The starting design is a nanobody modelled against an ArsC family transcriptional regulator, with its CDR3 lying along a target strand and its CDR2 over the loop that leads into that strand.

Target sequence: MLTIYVIHNCDTCRKAIKALDASGHPYQVHDLRKDGVSAALLEHILERVPVMTLLNKRSTTWRNLSDADKSGVDTDDLDSNKVRSLLMANPTLIKRPLLDTGDEIRVGYRDGDYDNL

Starting nanobody: QWQLVESGGGLVQAGGSLRLSCTASGFTFSTYYMAWYRQTAGNEREWVAFIRTDGKAIYAKSVKGRFTISRDNAKNTVYLQMNSLKPEDTAVYYCATGKGPRIDPGDMHWGQGTPVTVSS

Here is the predicted structure of the unmutated complex.
Amino acid sequence: MLTIYVIHNCDTCRKAIKALDASGHPYQVHDLRKDGVSAALLEHILERVPVMTLLNKRSTTWRNLSDADKSGVDTDDLDSNKVRSLLMANPTLIKRPLLDTGDEIRVGYRDGDYDNL
Amino acid sequence: QWQLVESGGGLVQAGGSLRLSCTASGFTFSTYYMAWYRQTAGNEREWVAFIRTDGKAIYAKSVKGRFTISRDNAKNTVYLQMNSLKPEDTAVYYCATGKGPRIDPGDMHWGQGTPVTVSS
């Protein structure tokens, strides 16, 4: 079972969903804002995706964080409790879409990325 | 009026086989994706197999190689051939349909279910 993690009104997410529809593989959609990010879900993602890969530093939320708020999140001295709290409270800090194939989690989407499902 | 009616469930010993059928009415069967789901007590429904309008079949990892989904558009019927059954396959099996591969419970049509019990 494929699960795609999205946020509403995301152009890249809409393209990814269109590609999933064309693939014909059954899938479900999880909206990170509407359906939420539980601690269990975040642990599942972080076991498969490094924080530095997962973190959306292009977001306005990230750019508005102070250096103190960023400490322990985007450096070698990771504070796992701070990372979890920050991402659960701020889903826009998570790169979208994420595709969980059961074997791996794929981050982002470009045309053709789902051709090998 | 949409109807999906499952049949073929029952009691079988581990290692045995069953063939489930789901007969559809009230819609143009050949234009819809068909699926089998199963549910154990206290759990959410679990996807088992999916068959596209062109006949391509897709399986959950837990049943791949043991179960075969097929469709007969002339009879408006989807089948699930279940071989090498295990006690873990004990569940109520549901037939379901939708216009595309996206799983959205509000947009899918479901049968009433057929119980399958696999004894050790």
């Amino acid at each position: 079972m494929l699960t795609i993690y999205v946020i509403h009104n995301c152009d890249t997410c809409r393209k990814a969903i269109k590609a999933l529809d064309a693939s014909g593989h059954p899938y479900q959609v999880h909206d990170l804002r509407k359906d939420g990010v539980s601690a269990a879900l975040l642990e599942h993602i972080l076991e498969r995706v490094p924080v530095m890969t997962l973190l959306n530093k292009r977001s306005t939320t990230w750019r508005n964080l102070s250096d103190a708020d960023k400490s322990g999140v985007d450096t070698d001295d990771l504070d796992s409790n701070k990372v979890r709290s920050l991402l659960m409270a701020n889903p826009t800090l998570i790169k979208r879409p994420l595709l969980d194939t059961g074997d791996e989690i794929r981050v982002g989407y470009r045309d053709g990325d789902y051709d090998n499902l | 009026q949409w109807q999906l009616v499952e049949s073929g469930g029952g009691l079988v010993q581990a290692g045995g086989s069953l063939r489930l059928s789901c007969t559809a009415s009230g819609f143009t069967f050949s234009t819809y994706y068909m699926a089998w789901y199963r549910q154990t007590a206290g759990n959410e429904r679990e996807w088992v197999a999916f068959i596209r309008t062109d006949g391509k079949a897709i399986y959950a990892k837990s049943v791949k190689g043991r179960f075969t989904i097929s469709r007969d558009n002339a009879k408006n019927t989807v089948y699930l051939q279940m071989n090498s059954l295990k006690p873990e396959d004990t569940a109520v099996y549901y037939c379901a349909t939708g216009k595309g591969p996206r799983i959205d419970p509000g947009d899918m049509h479901w049968g009433q279910g057929t119980p399958v019990t696999v004894s050790s």

Numbering is sequential along each chain, not by an antibody scheme. In CDR3, Pro101 and Ile103 form backbone-to-backbone hydrogen bonds with target Tyr27, and Arg102 rests against it. Binder Trp47, Phe50 and Ile58 gather around target Pro26, while binder Lys61 makes a salt bridge with target Asp103. All structures are computed, and every effect on binding is judged from a prediction model's assessment of the interface, not measured. Each round mutates the baseline, the best design so far.

What happens when F50V and R102M replace the ring on target Pro26 and the arginine on target Tyr27 and Val29? Predicted affinity is far lower, and the nanobody has no reliable placement. Two contact sites change together, so neither mutation can be blamed alone.

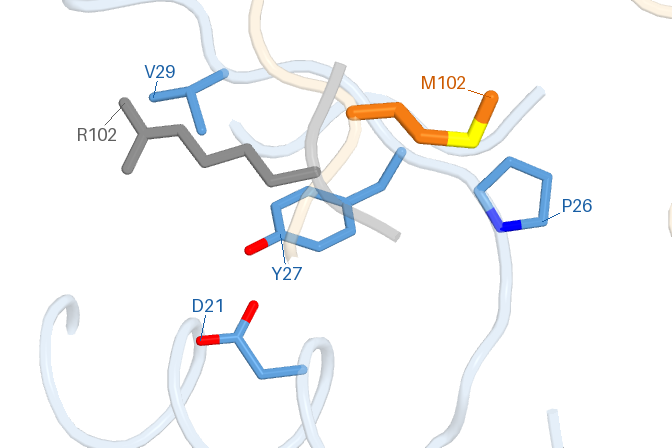
R102M beside target Asp21, Pro26, Tyr27 and Val29, with the old side chain gray, the new one orange and the target blue. In every panel, a dashed line is a polar contact in that particular model; some don't hold up in repeat predictions, and the text doesn't count them.

What about P101M with R102I, where the proline touches target Asp21, Gly24 and Tyr27, and the arginine Tyr27 and Val29? This pair is predicted to bind much worse. Its pose is uncertain, perhaps because changing adjacent residues disturbs CDR3's pairing with the strand.

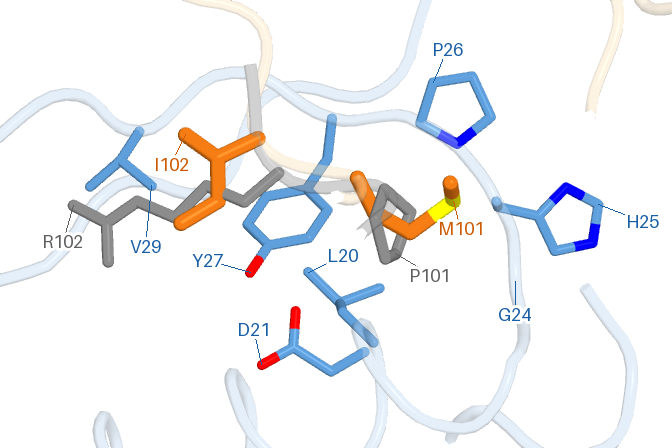
P101M and R102I near target Asp21, Gly24, Tyr27 and Val29.

Does R52M matter, given that this CDR2 arginine only grazes target Ser23 and Gly24? Predicted affinity is higher, and Met52 enters the baseline. It grazes the same residues, and binder Lys61 loses its salt bridge, so the contacts do not explain the gain.

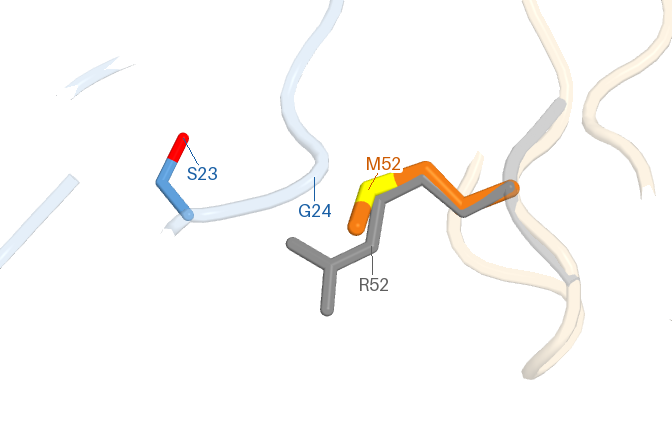
R52M near target Ser23 and Gly24, with the old binder overlaid on the new pose.

How do F29L in CDR1 and M108L in CDR3 fare, when neither original residue steadily touches the target? The variant is predicted to bind worse and cannot be placed with confidence. One or both residues may support the binding loops from within the nanobody.

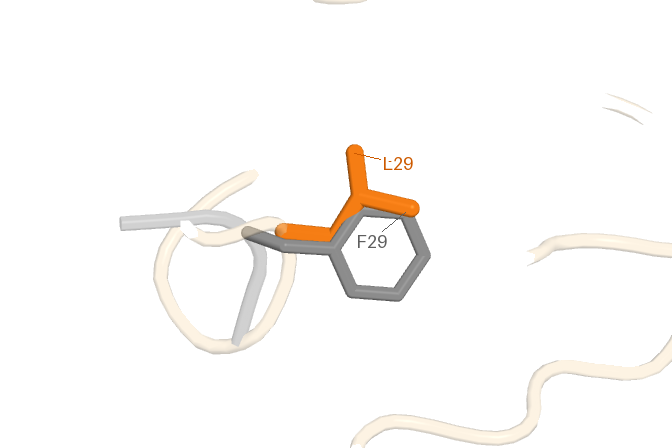
F29L, overlaid on the earlier pose.

What does I58Y do to a CDR2 position that, in this baseline, rests on target His25? The design is predicted to bind better, so Tyr58 is carried forward with Met52. The tyrosine covers both target His25 and Pro26, and binder Ile103 gains contact with target Gln28. A broad aromatic face probably suits the histidine and proline rings.

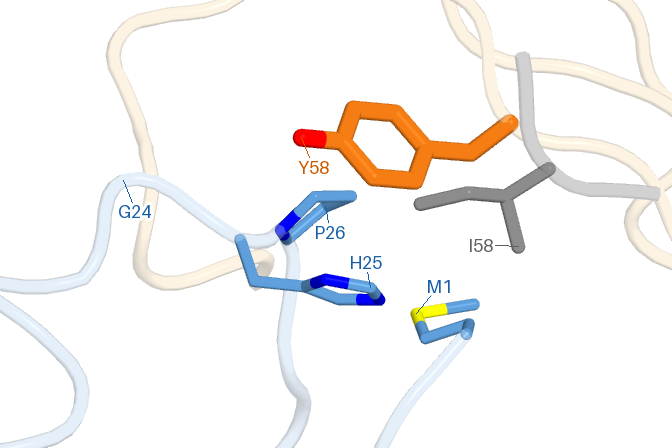
I58Y beside target Met1, Gly24, His25 and Pro26.

And T53P, at a CDR2 threonine with no lasting target contact? Predicted affinity is much lower, with no dependable pose. Proline restricts the backbone and removes its amide hydrogen, which may distort CDR2.

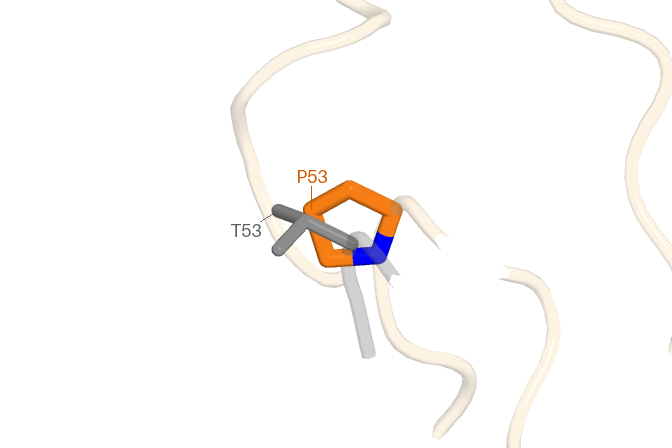
T53P, overlaid on the earlier pose.

What follows from I103N, where the isoleucine lies against target Met1, Pro26, Tyr27 and Gln28 and pairs with the Tyr27 backbone? The nanobody is predicted to bind far worse, and its position becomes uncertain. A polar amide is probably a poor substitute in this largely nonpolar contact.

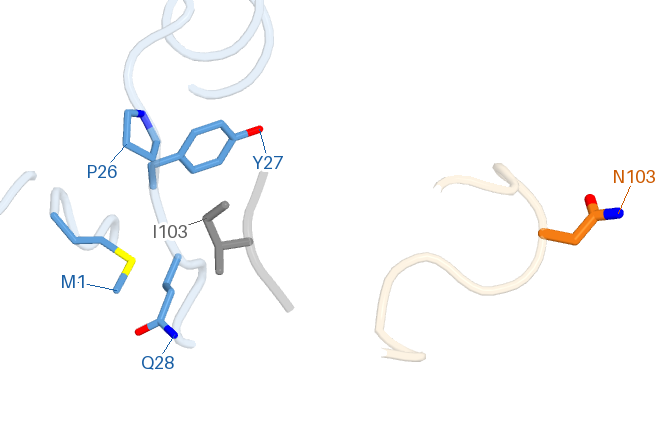
I103N, overlaid on the earlier pose, near target Met1, Pro26, Tyr27 and Gln28.

How does I103L, which puts an isomer on that same patch, compare with the baseline? Predicted affinity is again far lower, and no trustworthy pose emerges. Leucine matches isoleucine in size and greasiness, so shape seems to matter: branching next to the backbone may favor the extended form needed for strand pairing.

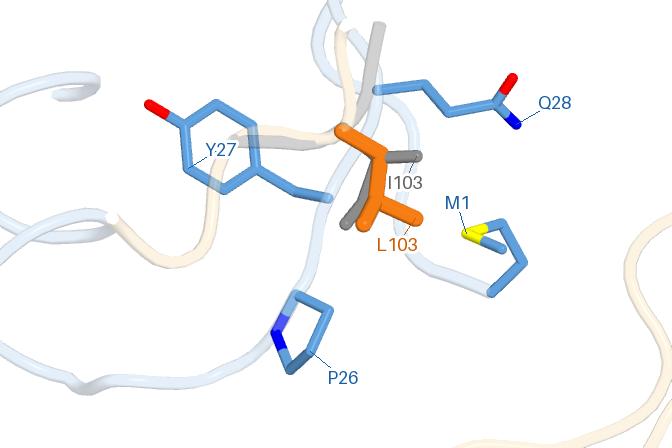
I103L beside target Met1, Pro26, Tyr27 and Gln28.

What if I103Y offers that patch an aromatic ring in place of isoleucine? This variant is predicted to bind much worse and has no settled placement. The ring may be too bulky to let the two backbones meet.

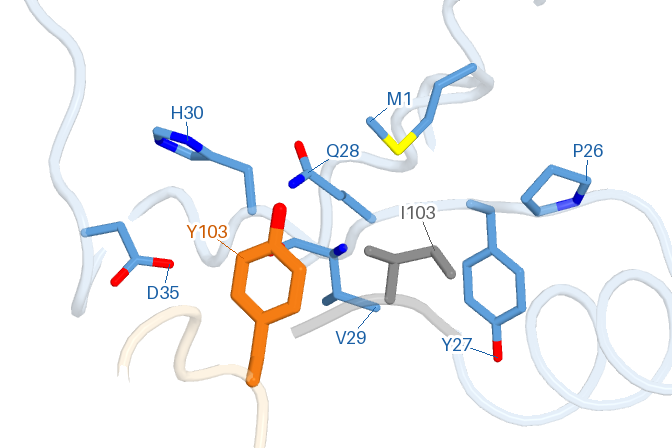
I103Y, overlaid on the earlier pose, near target Met1, Pro26 through His30, and Asp35.

What comes of M52Q with P105K, when binder Met52 now rests on target Pro26 and binder Pro105 skims target Gln28? Predicted affinity is lower. Gln52 hydrogen-bonds to the backbone of target Gly24, and Lys105 makes no steady contact. Binder Phe50 loses target Met1, and binder Ile103 loses target Gln28. The new bond may not repay the lost packing, though the mutations' effects cannot be separated.

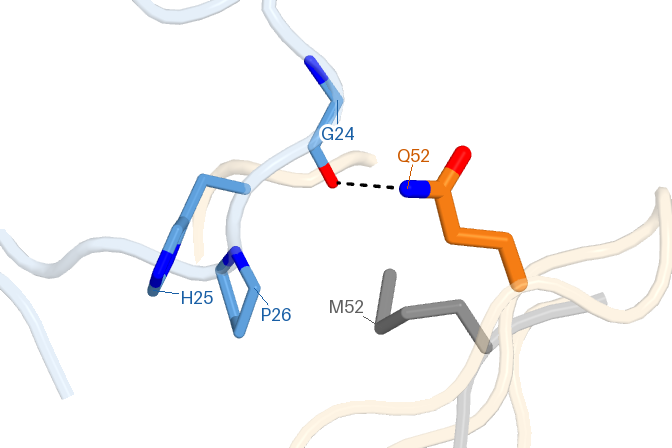
M52Q beside target Gly24, His25 and Pro26.

How does F50W, enlarging the CDR2 ring on target Met1 and Pro26, affect the design? It is predicted to bind worse. Trp50 keeps both contacts, but binder Ile103 loses target Met1, suggesting that the larger ring disturbs its neighbor's packing.

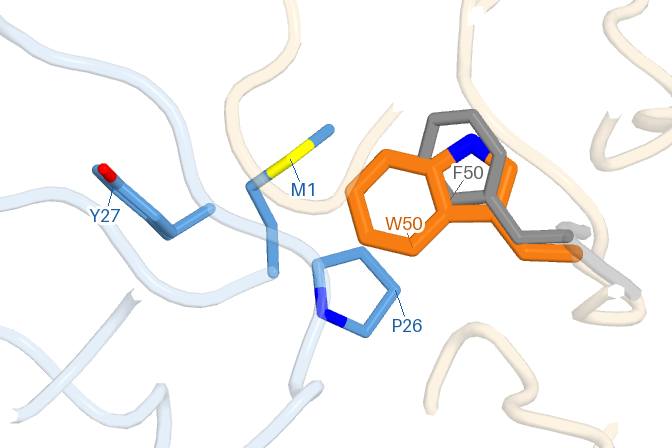
F50W beside target Met1, Pro26 and Tyr27.

What about M52W, at the methionine touching target Pro26? Predicted affinity comes out lower. Tryptophan touches the same proline, so the contacts offer no clear reason.

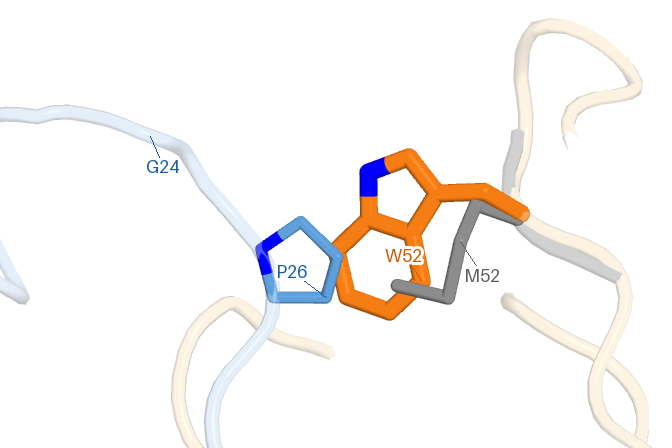
M52W near target Gly24 and Pro26, with the old binder overlaid on the new pose.

What happens when I103L, on the patch around target Met1 and Tyr27, accompanies P105N, at the proline brushing target Gln28? The pair is predicted to bind far worse, without a reliable pose. I103L alone has a similar effect and could account for this one.

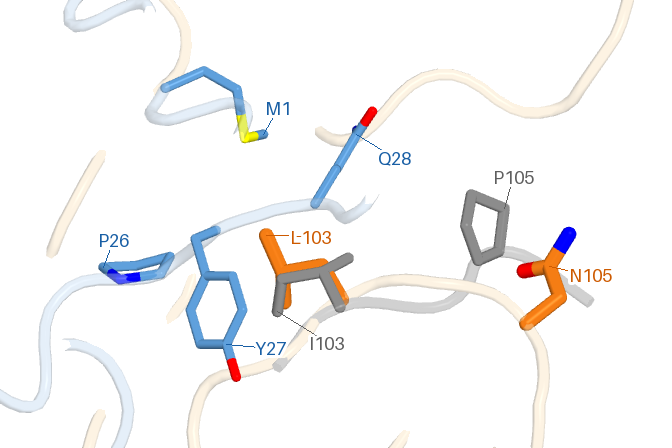
I103L and P105N near target Met1, Pro26, Tyr27 and Gln28.

Where does Y58T lead, exchanging the ring on target His25 and Pro26 for threonine? Predicted affinity is far lower. Thr58 makes only glancing contact with target Pro26 and none with His25, so it is probably too short to cover this loop.

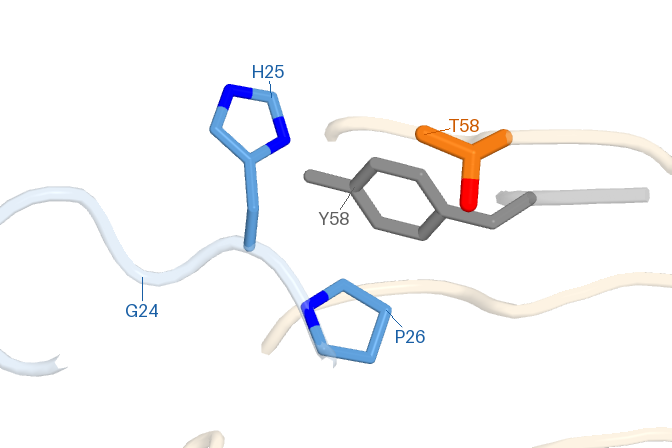
Y58T beside target Gly24, His25 and Pro26.

What does R102V do by itself, at the arginine lying on target Tyr27 and Val29? The design is predicted to bind much worse, and its pose is unresolved. Arginine's long side chain may supply a packing surface that valine cannot, although charge could also matter.

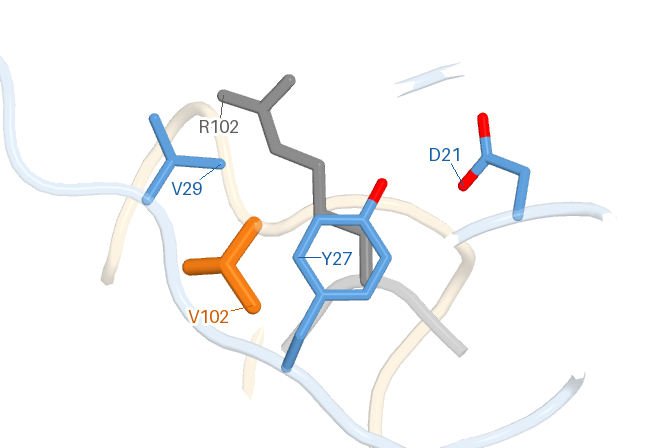
R102V, overlaid on the earlier pose, near target Asp21, Tyr27 and Val29.

And P101V alone, at the proline against target Asp21, Gly24 and Tyr27? Predicted affinity is much lower, with no convincing placement. A branched, nonpolar side chain may fit badly where the target's helix turns into the loop.

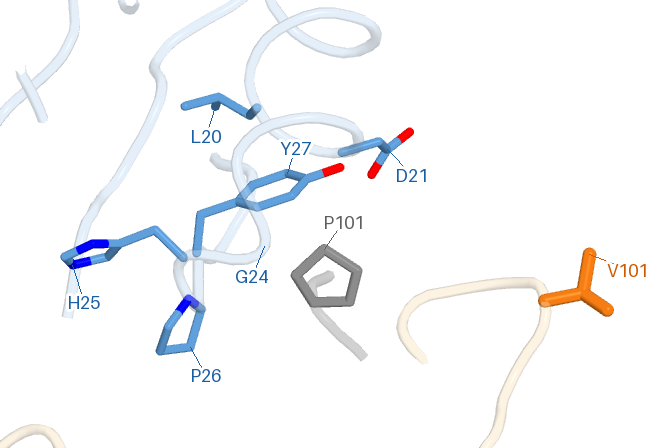
P101V, overlaid on the earlier pose, near target Leu20, Asp21 and Gly24 through Tyr27.

What if P101N changes that same proline while M52R replaces the methionine on target Pro26? The variant is predicted to bind better, and both mutations join Tyr58 in the baseline. Asn101 keeps the proline's contacts, adds target His25, and hydrogen-bonds to the backbone of target Leu20, Asp21 and His25. Arg52 merely brushes target Ser23 and Gly24, while binder Phe50 and Ile103 lose target Met1 and Gln28, respectively. Asparagine is the likelier contributor, since its amide can satisfy exposed backbone groups at a helix end and arginine earlier trailed methionine, but no round isolates it.

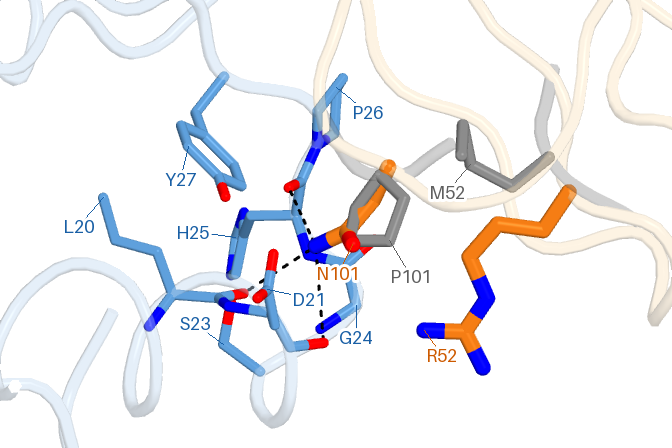
P101N and M52R near target Leu20, Asp21 and Ser23 through Tyr27.

How does F50I fare, with the phenylalanine now touching only target Pro26? Predicted affinity is about the same, and the baseline keeps Phe50. Ile50 holds that contact, binder Arg52 gains a hydrogen bond to the target Gly24 backbone, and binder Lys61's salt bridge, present again in the baseline, drops out. A sizeable nonpolar side chain may be enough here.

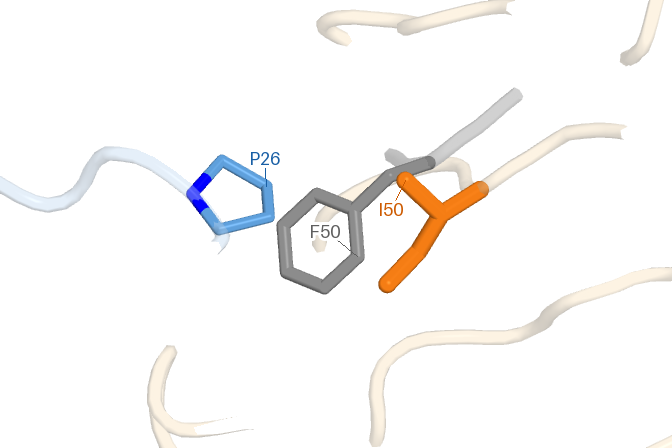
F50I beside target Pro26.

What results when N101P replaces the asparagine bonded to the target's helix end and D107Y changes a CDR3 residue with no steady contact? Predicted affinity is essentially unchanged, so the baseline stands. Pro101 retains the backbone pairing with target Tyr27 but lacks asparagine's other hydrogen bonds, and binder Lys61 loses its salt bridge. Tyr107 stays largely clear of the target, while binder Asp104 now touches target Gln28 and bonds to the Val29 backbone. These gains may offset the losses, leaving Asn101's own contribution uncertain.

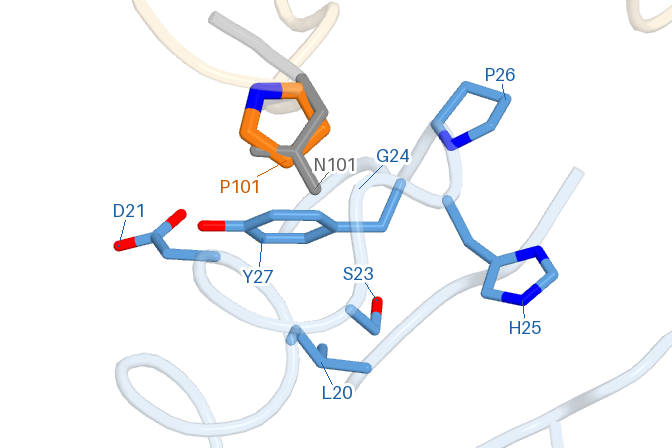
N101P near target Leu20, Asp21 and Ser23 through Tyr27.

Which design is best overall? It differs from the start by I58Y and P101N, with position 52 back to arginine. Its interface is modelled with confidence, and its predicted affinity is far higher than the starting design's.

Final nanobody: QWQLVESGGGLVQAGGSLRLSCTASGFTFSTYYMAWYRQTAGNEREWVAFIRTDGKAYYAKSVKGRFTISRDNAKNTVYLQMNSLKPEDTAVYYCATGKGNRIDPGDMHWGQGTPVTVSS

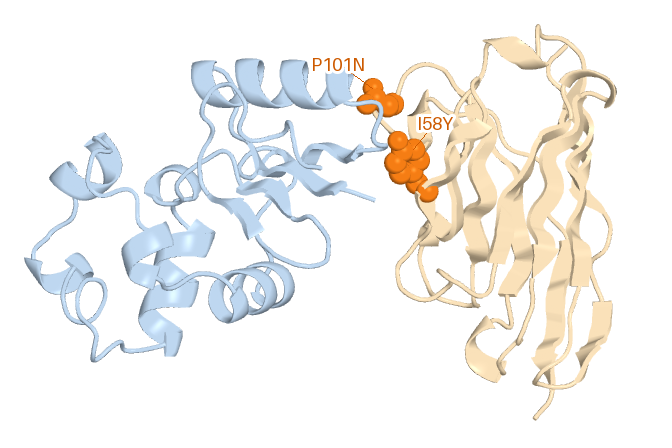
The final complex, with the target pale blue, the binder pale orange, and binder Tyr58 and Asn101 as orange spheres.

What, then, does this target want from a binder? The predictions favor a CDR3 that pairs with the backbone of target Tyr27. Binder position 103 wants isoleucine over leucine, asparagine or tyrosine, and position 102 wants arginine lying across target Tyr27 and Val29. At position 101, asparagine can bond to the target's helix end and proline is workable, while valine fares poorly.

In CDR2, the predictions favor tyrosine at 58 to cover target His25 and Pro26, and phenylalanine or isoleucine at 50. Position 52 accommodates methionine or arginine, and binder Lys61's salt bridge appears dispensable. They argue against tryptophan at 50 or 52, a short side chain like threonine at 58, and proline at 53, a reminder that residues away from the target can still matter.